Researcher: The target is a zinc finger CHC2-type domain-containing protein from Acetobacteraceae: MRPAIPNFATVNRAALPHLEALCARWLGGGRRIGAEWTCGSLQGERGASCKVNLRTARWCEFATGEKGGDPVSLAAAIHRLPQAKAAHRLARMLGLDGEELRHG

The starting minibinder is: MSESEDEIDEKLDEVWDNFEEEFDKITEKWKKASGKPGEKEEIKKERAKLKEKFDKDIREVINAAKS

The predicted pose of the binder on its target:
């Protein structure tokens, strides 16, 4: 396996159906309200100042002024990683291989 | 037959679209803030007002789906 520059669109598309499970894993103090995951911050504690739309992955963090629109950007912000590293980590979690990343 | 769910999704998308436009304007004001007394406090008030509107708009879409 070589370090790859992941196709962000492919990773985002693969991650989106699992977004609620990812939020439950990463932002575990939060909860789902309608189609939105609601928590206090990107650290995942209870609160209301961070929202993630579970259908689209649009997200915002009001205390810091951060926002994004996809699972890769969310993962990058949560884990404080460059987007390429966040995408690679997501791809590994989702079981994507190099063929899927290159074709997509 | 599942168009009420699509309509709810479209309304939520519109709420997010409007929110993101206003959020970007406030972010630009924050980046340009000179540090004068009261300037950042006014920007914080704008952000709080936007959050209240966003929360209200989301809640209204969700509640309309239950009715």
């Amino acid at each position: 396996m070589r370090p790859a520059i992941p196709n962000f669109a492919t990773v985002n598309r693969a991650a989106l159906p699992h977004l609620e499970a990812l939020c439950a894993r990463w932002l575990g103090g939060g909860r789902r309200i309608g189609a939105e995951w609601t928590c206090g911050s990107l650290q995942g504690e209870r609160g209301a100042s961070c929202k993630v739309n579970l259908r689209t992955a649009r997200w915002c963090e009001f205390a810091t002024g951060e926002k994004g629109g996809d699972p890769v950007s969310l993962a990058a912000a949560i884990h404080r990683l460059p987007q390429a590293k966040a995408a690679h980590r997501l791809a590994r979690m989702l079981g994507l291989d190099g063929e899927e990343l290159r074709h997509g | 037959m599942s168009e009420s769910e699509d309509e709810i999704d479209e309304k939520l998308d519109e709420v997010w679209d409007n929110f993101e436009e206003e959020f970007d304007k406030i972010t630009e004001k924050w980046k340009k803030a000179s540090g004068k007394p009261g300037e950042k406090e006014e920007i914080k008030k704008e952000r709080a007002k936007l959050k209240e509107k966003f929360d209200k708009d989301i809640r209204e879409v969700i509640n309309a789906a239950k009715s």

Modeller: None of these binders has been made or tested, so every structure and outcome is a prediction.

Researcher: The first mutant is F23V+F54Y. Binder F23 lies against target F62, G65 and K67, and binder F54 against target K51 and F62. What happens?

Modeller: It scores far below the starting design, which stays the reference. No reliable complex emerges. Both substitutions alter the packing around target F62, so either could be responsible.

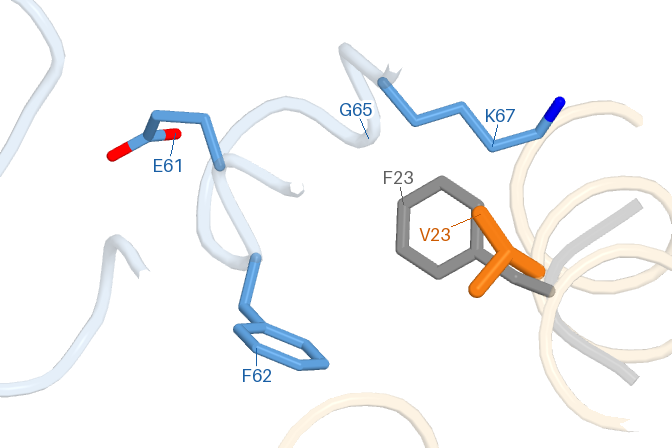
F23V near target F62, G65 and K67, with the old side chain gray, the new one orange and target residues blue. Dashes in these pictures mark polar contacts in a single prediction; some don't hold up in repeat predictions, and the text doesn't count them.

Researcher: What about F19A? That first-helix ring rests on target C60 and F62.

Modeller: It is expected to help greatly and becomes the reference. A19 makes no lasting contact and binder W16 leaves target C60, but binder F23 now reaches C60, and binder R47 hydrogen-bonds to the backbone of target F62 and A63. Removing the ring may let its neighbours settle closer.

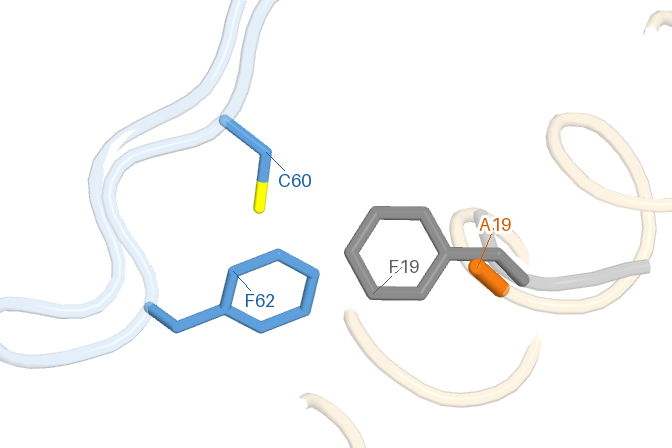
F19A beside target C60 and F62.

Researcher: Next is D13S+T27Y+R47Y. D13 forms a salt bridge with target R55, T27 grazes target G65, and R47 lies along target F62 to G65.

Modeller: This falls far below the reference, with no dependable pose. Serine gives up the charge pairing and the tyrosines may crowd the loop, but their effects can't be separated.

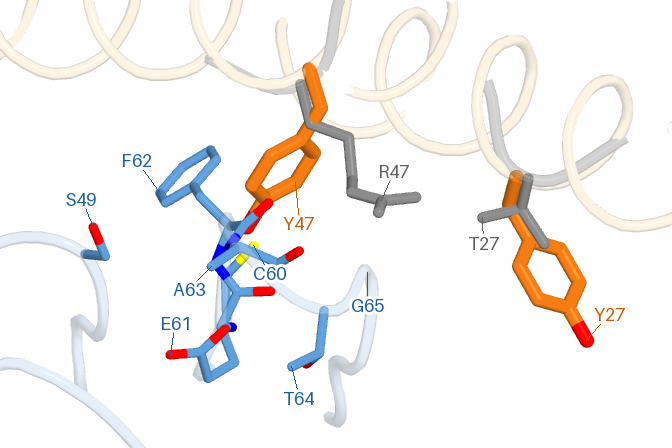
R47Y and T27Y overlaid on the reference pose, near target F62 to G65.

Researcher: And D17P, where the aspartate pairs with target R58?

Modeller: It is expected to hurt badly, and the binder's placement becomes uncertain. Proline removes the charge and probably distorts the first helix too.

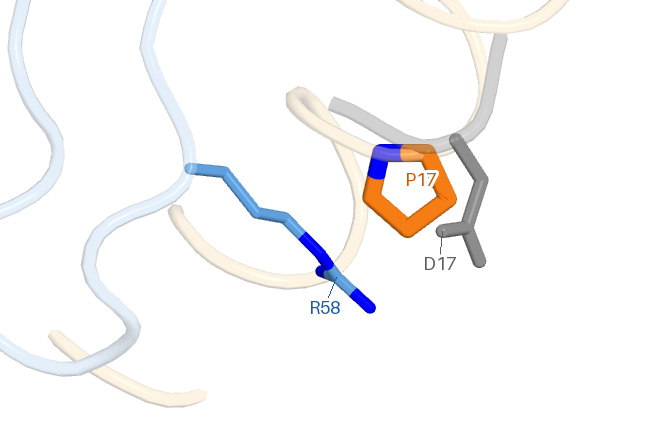
D17P beside target R58.

Researcher: Consider D9A+W16Q+I58R. D9 pairs with target R55. W16 hydrogen-bonds to target E36 and covers K51, N53, R58 and W59, while binder I58 touches that same E36.

Modeller: The mutant scores far below the reference and has no convincing fit. Losing tryptophan's broad face across the target's strands is a plausible cause, though it isn't isolated.

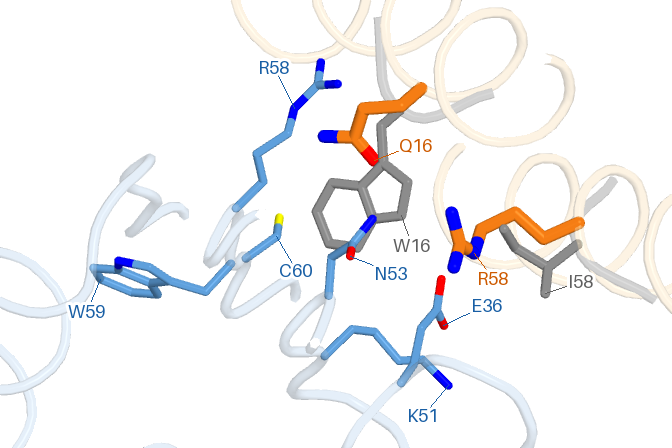
W16Q and I58R overlaid on the reference pose, near target E36, K51, N53 and R58.

Researcher: How does D17F do at the salt bridge with target R58?

Modeller: It is expected to hurt. The ring only brushes R58, and a new contact between binder W16 and target V52 apparently doesn't compensate. With proline also scoring below aspartate, the negative charge seems valuable here.

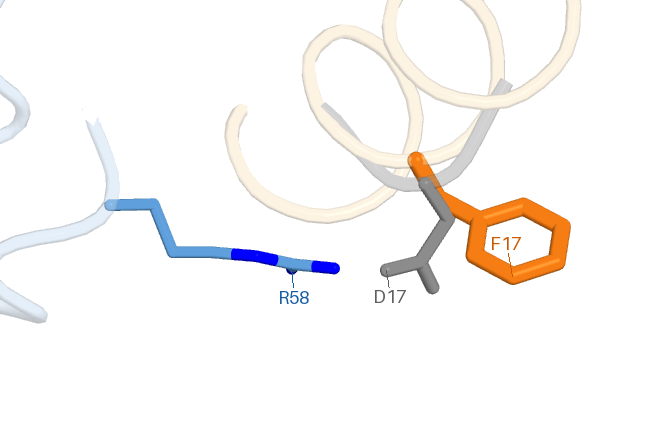
D17F beside target R58.

Researcher: Then D9S+R47N+L50F? D9 pairs with target R55, R47 bonds to the backbone of target F62 and A63, and L50 leans on F62.

Modeller: It lands far below the reference, without a trustworthy complex. Asparagine may be too short to reach the loop, or the added ring too bulky.

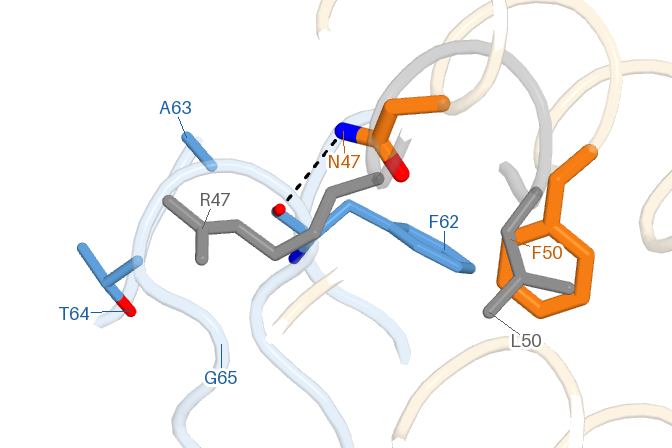
R47N and L50F near target F62, A63, T64 and G65.

Researcher: What about K51I? This second-helix lysine touches target A48, S49 and F62, close to the like charge of the target's own K51.

Modeller: Although it removes that possible repulsion, it is expected to hurt severely. No clear binding mode remains. The site may need a long, flexible side chain with a polar tip.

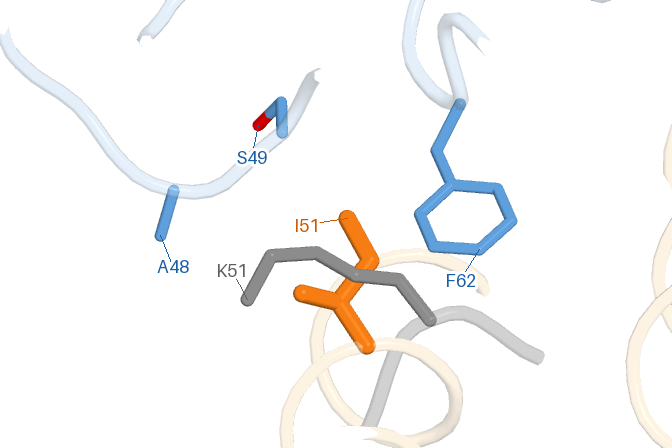
Binder K51I near target A48, S49 and F62.

Researcher: Now F23N+F54W. F23 covers target C60, F62, G65 and K67, and F54 meets target E36, K51 and F62.

Modeller: That scores far below the reference, with the pose unresolved. A polar group may suit the C60 and F62 patch poorly, and tryptophan may overfill its space.

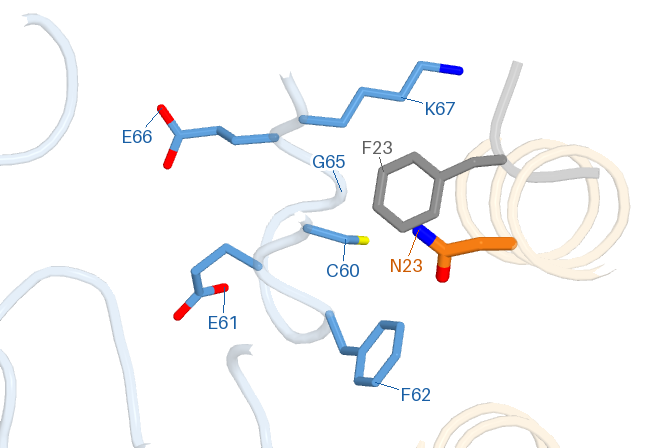
F23N near target C60, F62, G65 and K67.

Researcher: R47K+F54Q+D55N changes R47 on the target's F62 loop, F54 against target E36, K51 and F62, and D55, which pairs with target K51. How does it fare?

Modeller: A large drop below the reference, and no settled complex. Aromatic packing and a salt bridge go together, so lysine's share is unknown.

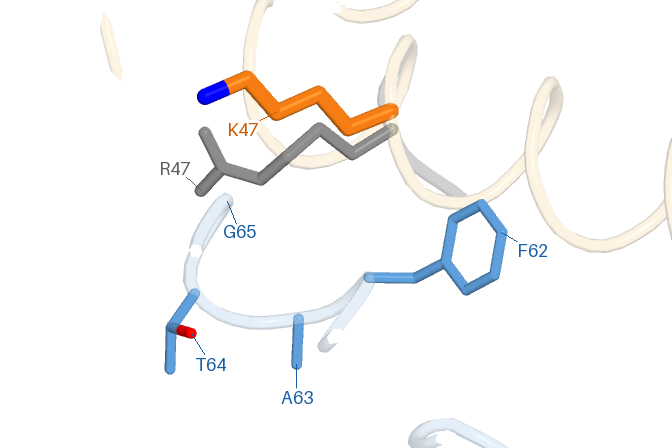
R47K overlaid on the reference pose, near target F62 to G65.

Researcher: And R47K+L50A+D55P? R47 and L50 both contact target F62, and D55 supplies the charge opposite target K51.

Modeller: It is expected to hurt heavily, and the docking is unreliable. Alanine likely leaves F62 less covered, while proline could kink the second helix.

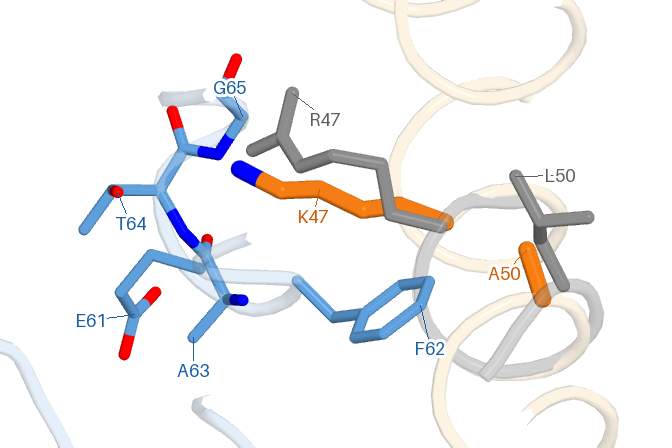
R47K and L50A overlaid on the reference pose, near target E61 to G65.

Researcher: Take D17Q+F54V+I58H. D17 pairs with target R58, F54 sits on target E36, K51 and F62, and I58 also touches E36.

Modeller: This scores far below the reference and yields no credible arrangement. Neutralising position 17 fits the earlier losses there, though shrinking F54 could matter as much.

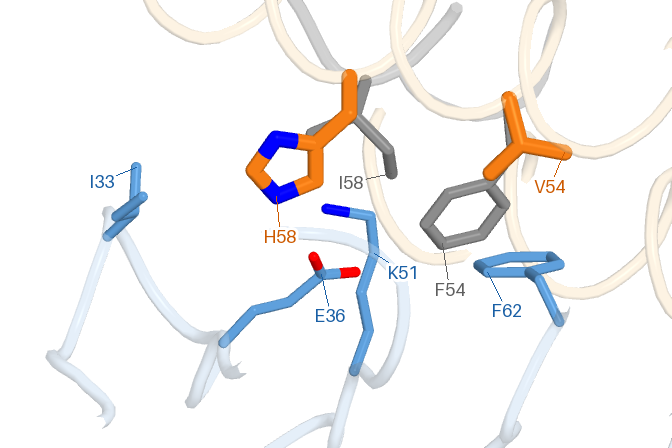
F54V and I58H near target I33, E36, K51 and F62.

Researcher: What of E20W+F23V+F54Q? E20 forms a salt bridge with target R58, and the phenylalanines flank target F62.

Modeller: It comes out far below the reference, with no secure placement. Losing an acidic partner and both rings probably weakens several parts of the interface at once.

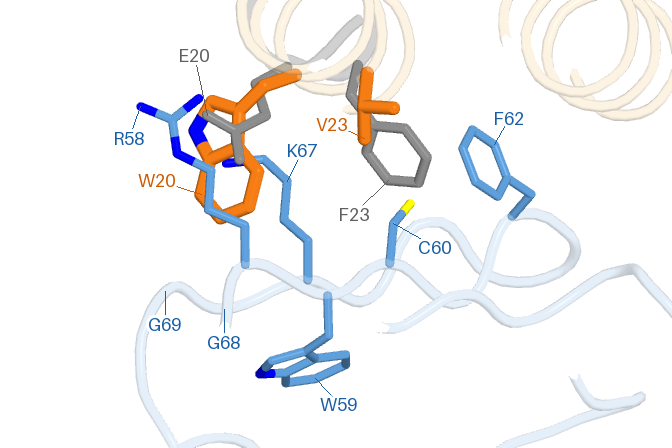
F23V and E20W near target R58, C60, F62 and K67.

Researcher: Next, A19T+R47F. A19 has no persistent contact, while R47 hydrogen-bonds to the backbone of target F62 and A63 and touches T64 and G65.

Modeller: It scores above the reference and replaces it. T19 reaches target F62, and F47 rests on F62 and G65 without those hydrogen bonds. Binder W16 regains target C60, F23 adds target E66, and F54 loses target E36. Snugger packing around F62 may explain the gain, but neither substitution can take sole credit.

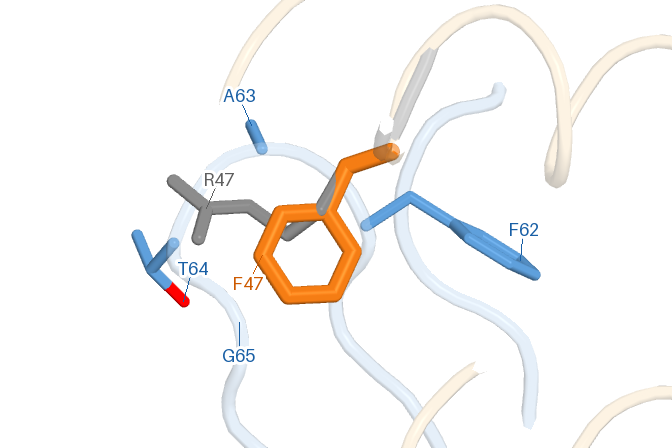
R47F near target F62, A63, T64 and G65.

Researcher: How about F47N+K51W? F47 lies on target F62 and G65, and binder K51 on target A48, S49 and F62.

Modeller: The pair is expected to hurt substantially, leaving no well-defined complex. Asparagine offers less nonpolar surface, and tryptophan may be too rigid for position 51.

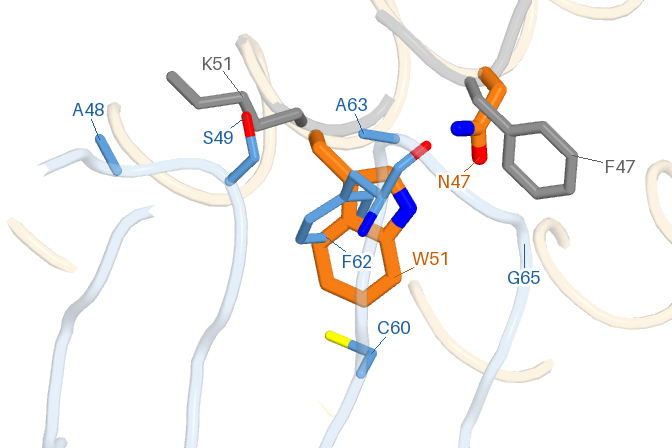
Binder K51W and F47N overlaid on the reference pose, near target A48, S49, F62 and G65.

Researcher: And K51Y+I58M? Binder K51 has those same neighbours, and I58 touches target E36.

Modeller: It scores far below the reference. Y51 still meets target A48, S49 and F62, while M58 only skims E36. Such small contact changes don't explain so large a drop.

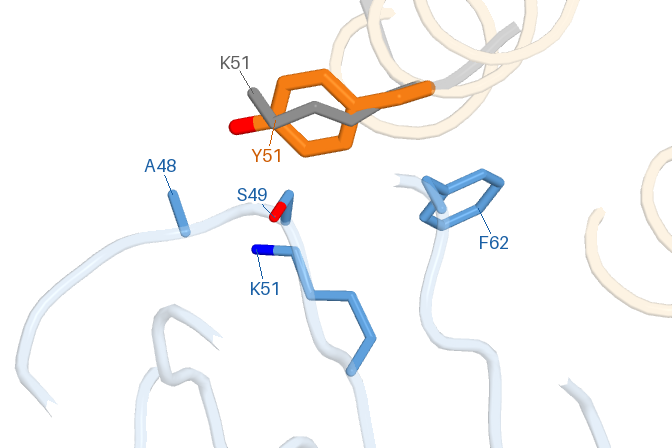
Binder K51Y near target A48, S49, K51 and F62.

Researcher: Then E20K+L50V+F54W. E20 pairs with target R58, L50 contacts target F62, and F54 meets target K51 and F62.

Modeller: This is expected to hurt sharply, and the pose is in doubt. Lysine would face a like charge at R58, and the other substitutions may spoil the fit around F62.

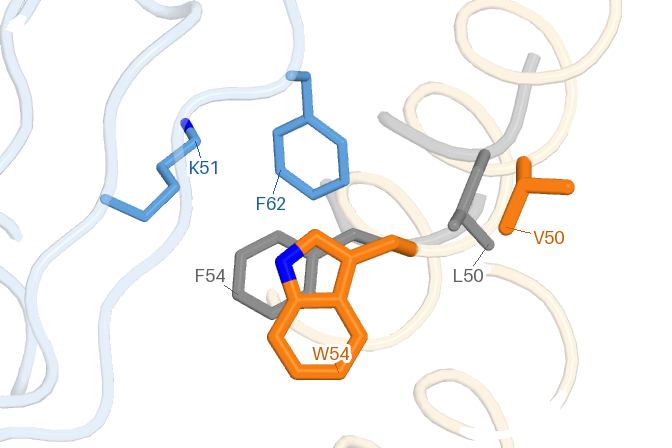
F54W and L50V overlaid on the reference pose, near target K51 and F62.

Researcher: What about D9N+F23L+K51R? D9 pairs with target R55, F23 spans target C60 to F62 and G65 to K67, and binder K51 touches target A48, S49 and F62.

Modeller: It scores above the reference and takes its place. N9 hydrogen-bonds to target R55, L23 keeps target C60 and F62, and R51 lies against target A48, K51 and F62. Binder F47 gains target T64, while I58 loses target E36. Leucine may preserve nonpolar packing that valine and asparagine can't, and arginine stays long and charged, but their separate contributions are unknown.

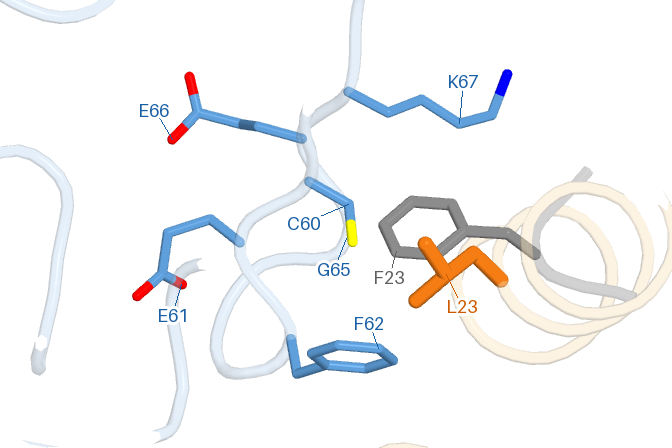
F23L near target C60, F62, G65 and K67.

Researcher: Which design is best overall?

Modeller: That mutant, which scores far above the start and has a confidently predicted interface. It carries D9N+F19T+F23L+R47F+K51R, giving: MSESEDEINEKLDEVWDNTEEELDKITEKWKKASGKPGEKEEIKKEFAKLREKFDKDIREVINAAKS

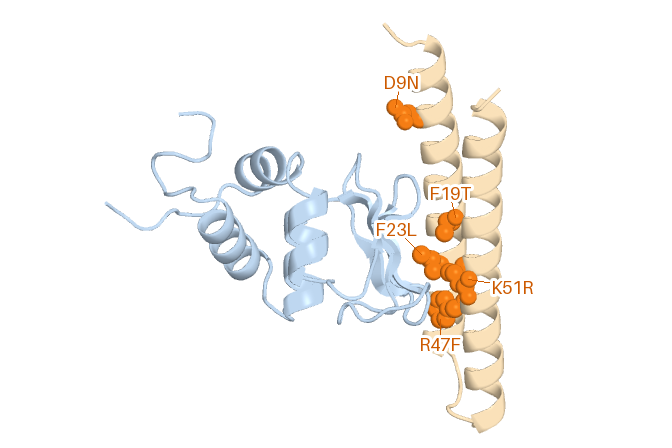
The final complex, with the target pale blue, the binder pale orange and side chains that differ from the start as orange spheres.

Researcher: So what does this target want from a binder?

Modeller: The predictions favor close, largely nonpolar packing around target F62: a small residue at binder position 19, leucine at 23 and 50, and phenylalanine at 47 and 54. Position 51 seems to need lysine or arginine, and binder W16 provides a broad cover for the target's strands.

Around that core, they favor acidic side chains facing the target's positive charges: binder D13 with target R55 and R58, D17 and E20 with R58, D24 with K67, and D55 with K51. A neutral hydrogen-bonding residue can serve at binder position 9.

They argue against helix prolines, phenylalanine at 19, removing the charge at 17, and isoleucine or aromatic rings at 51. Every mutant replacing F54 also scores far below its reference. The evidence is most direct at 17, 19 and 51, where substitutions appear alone; elsewhere it rests on combined changes and modelled contacts.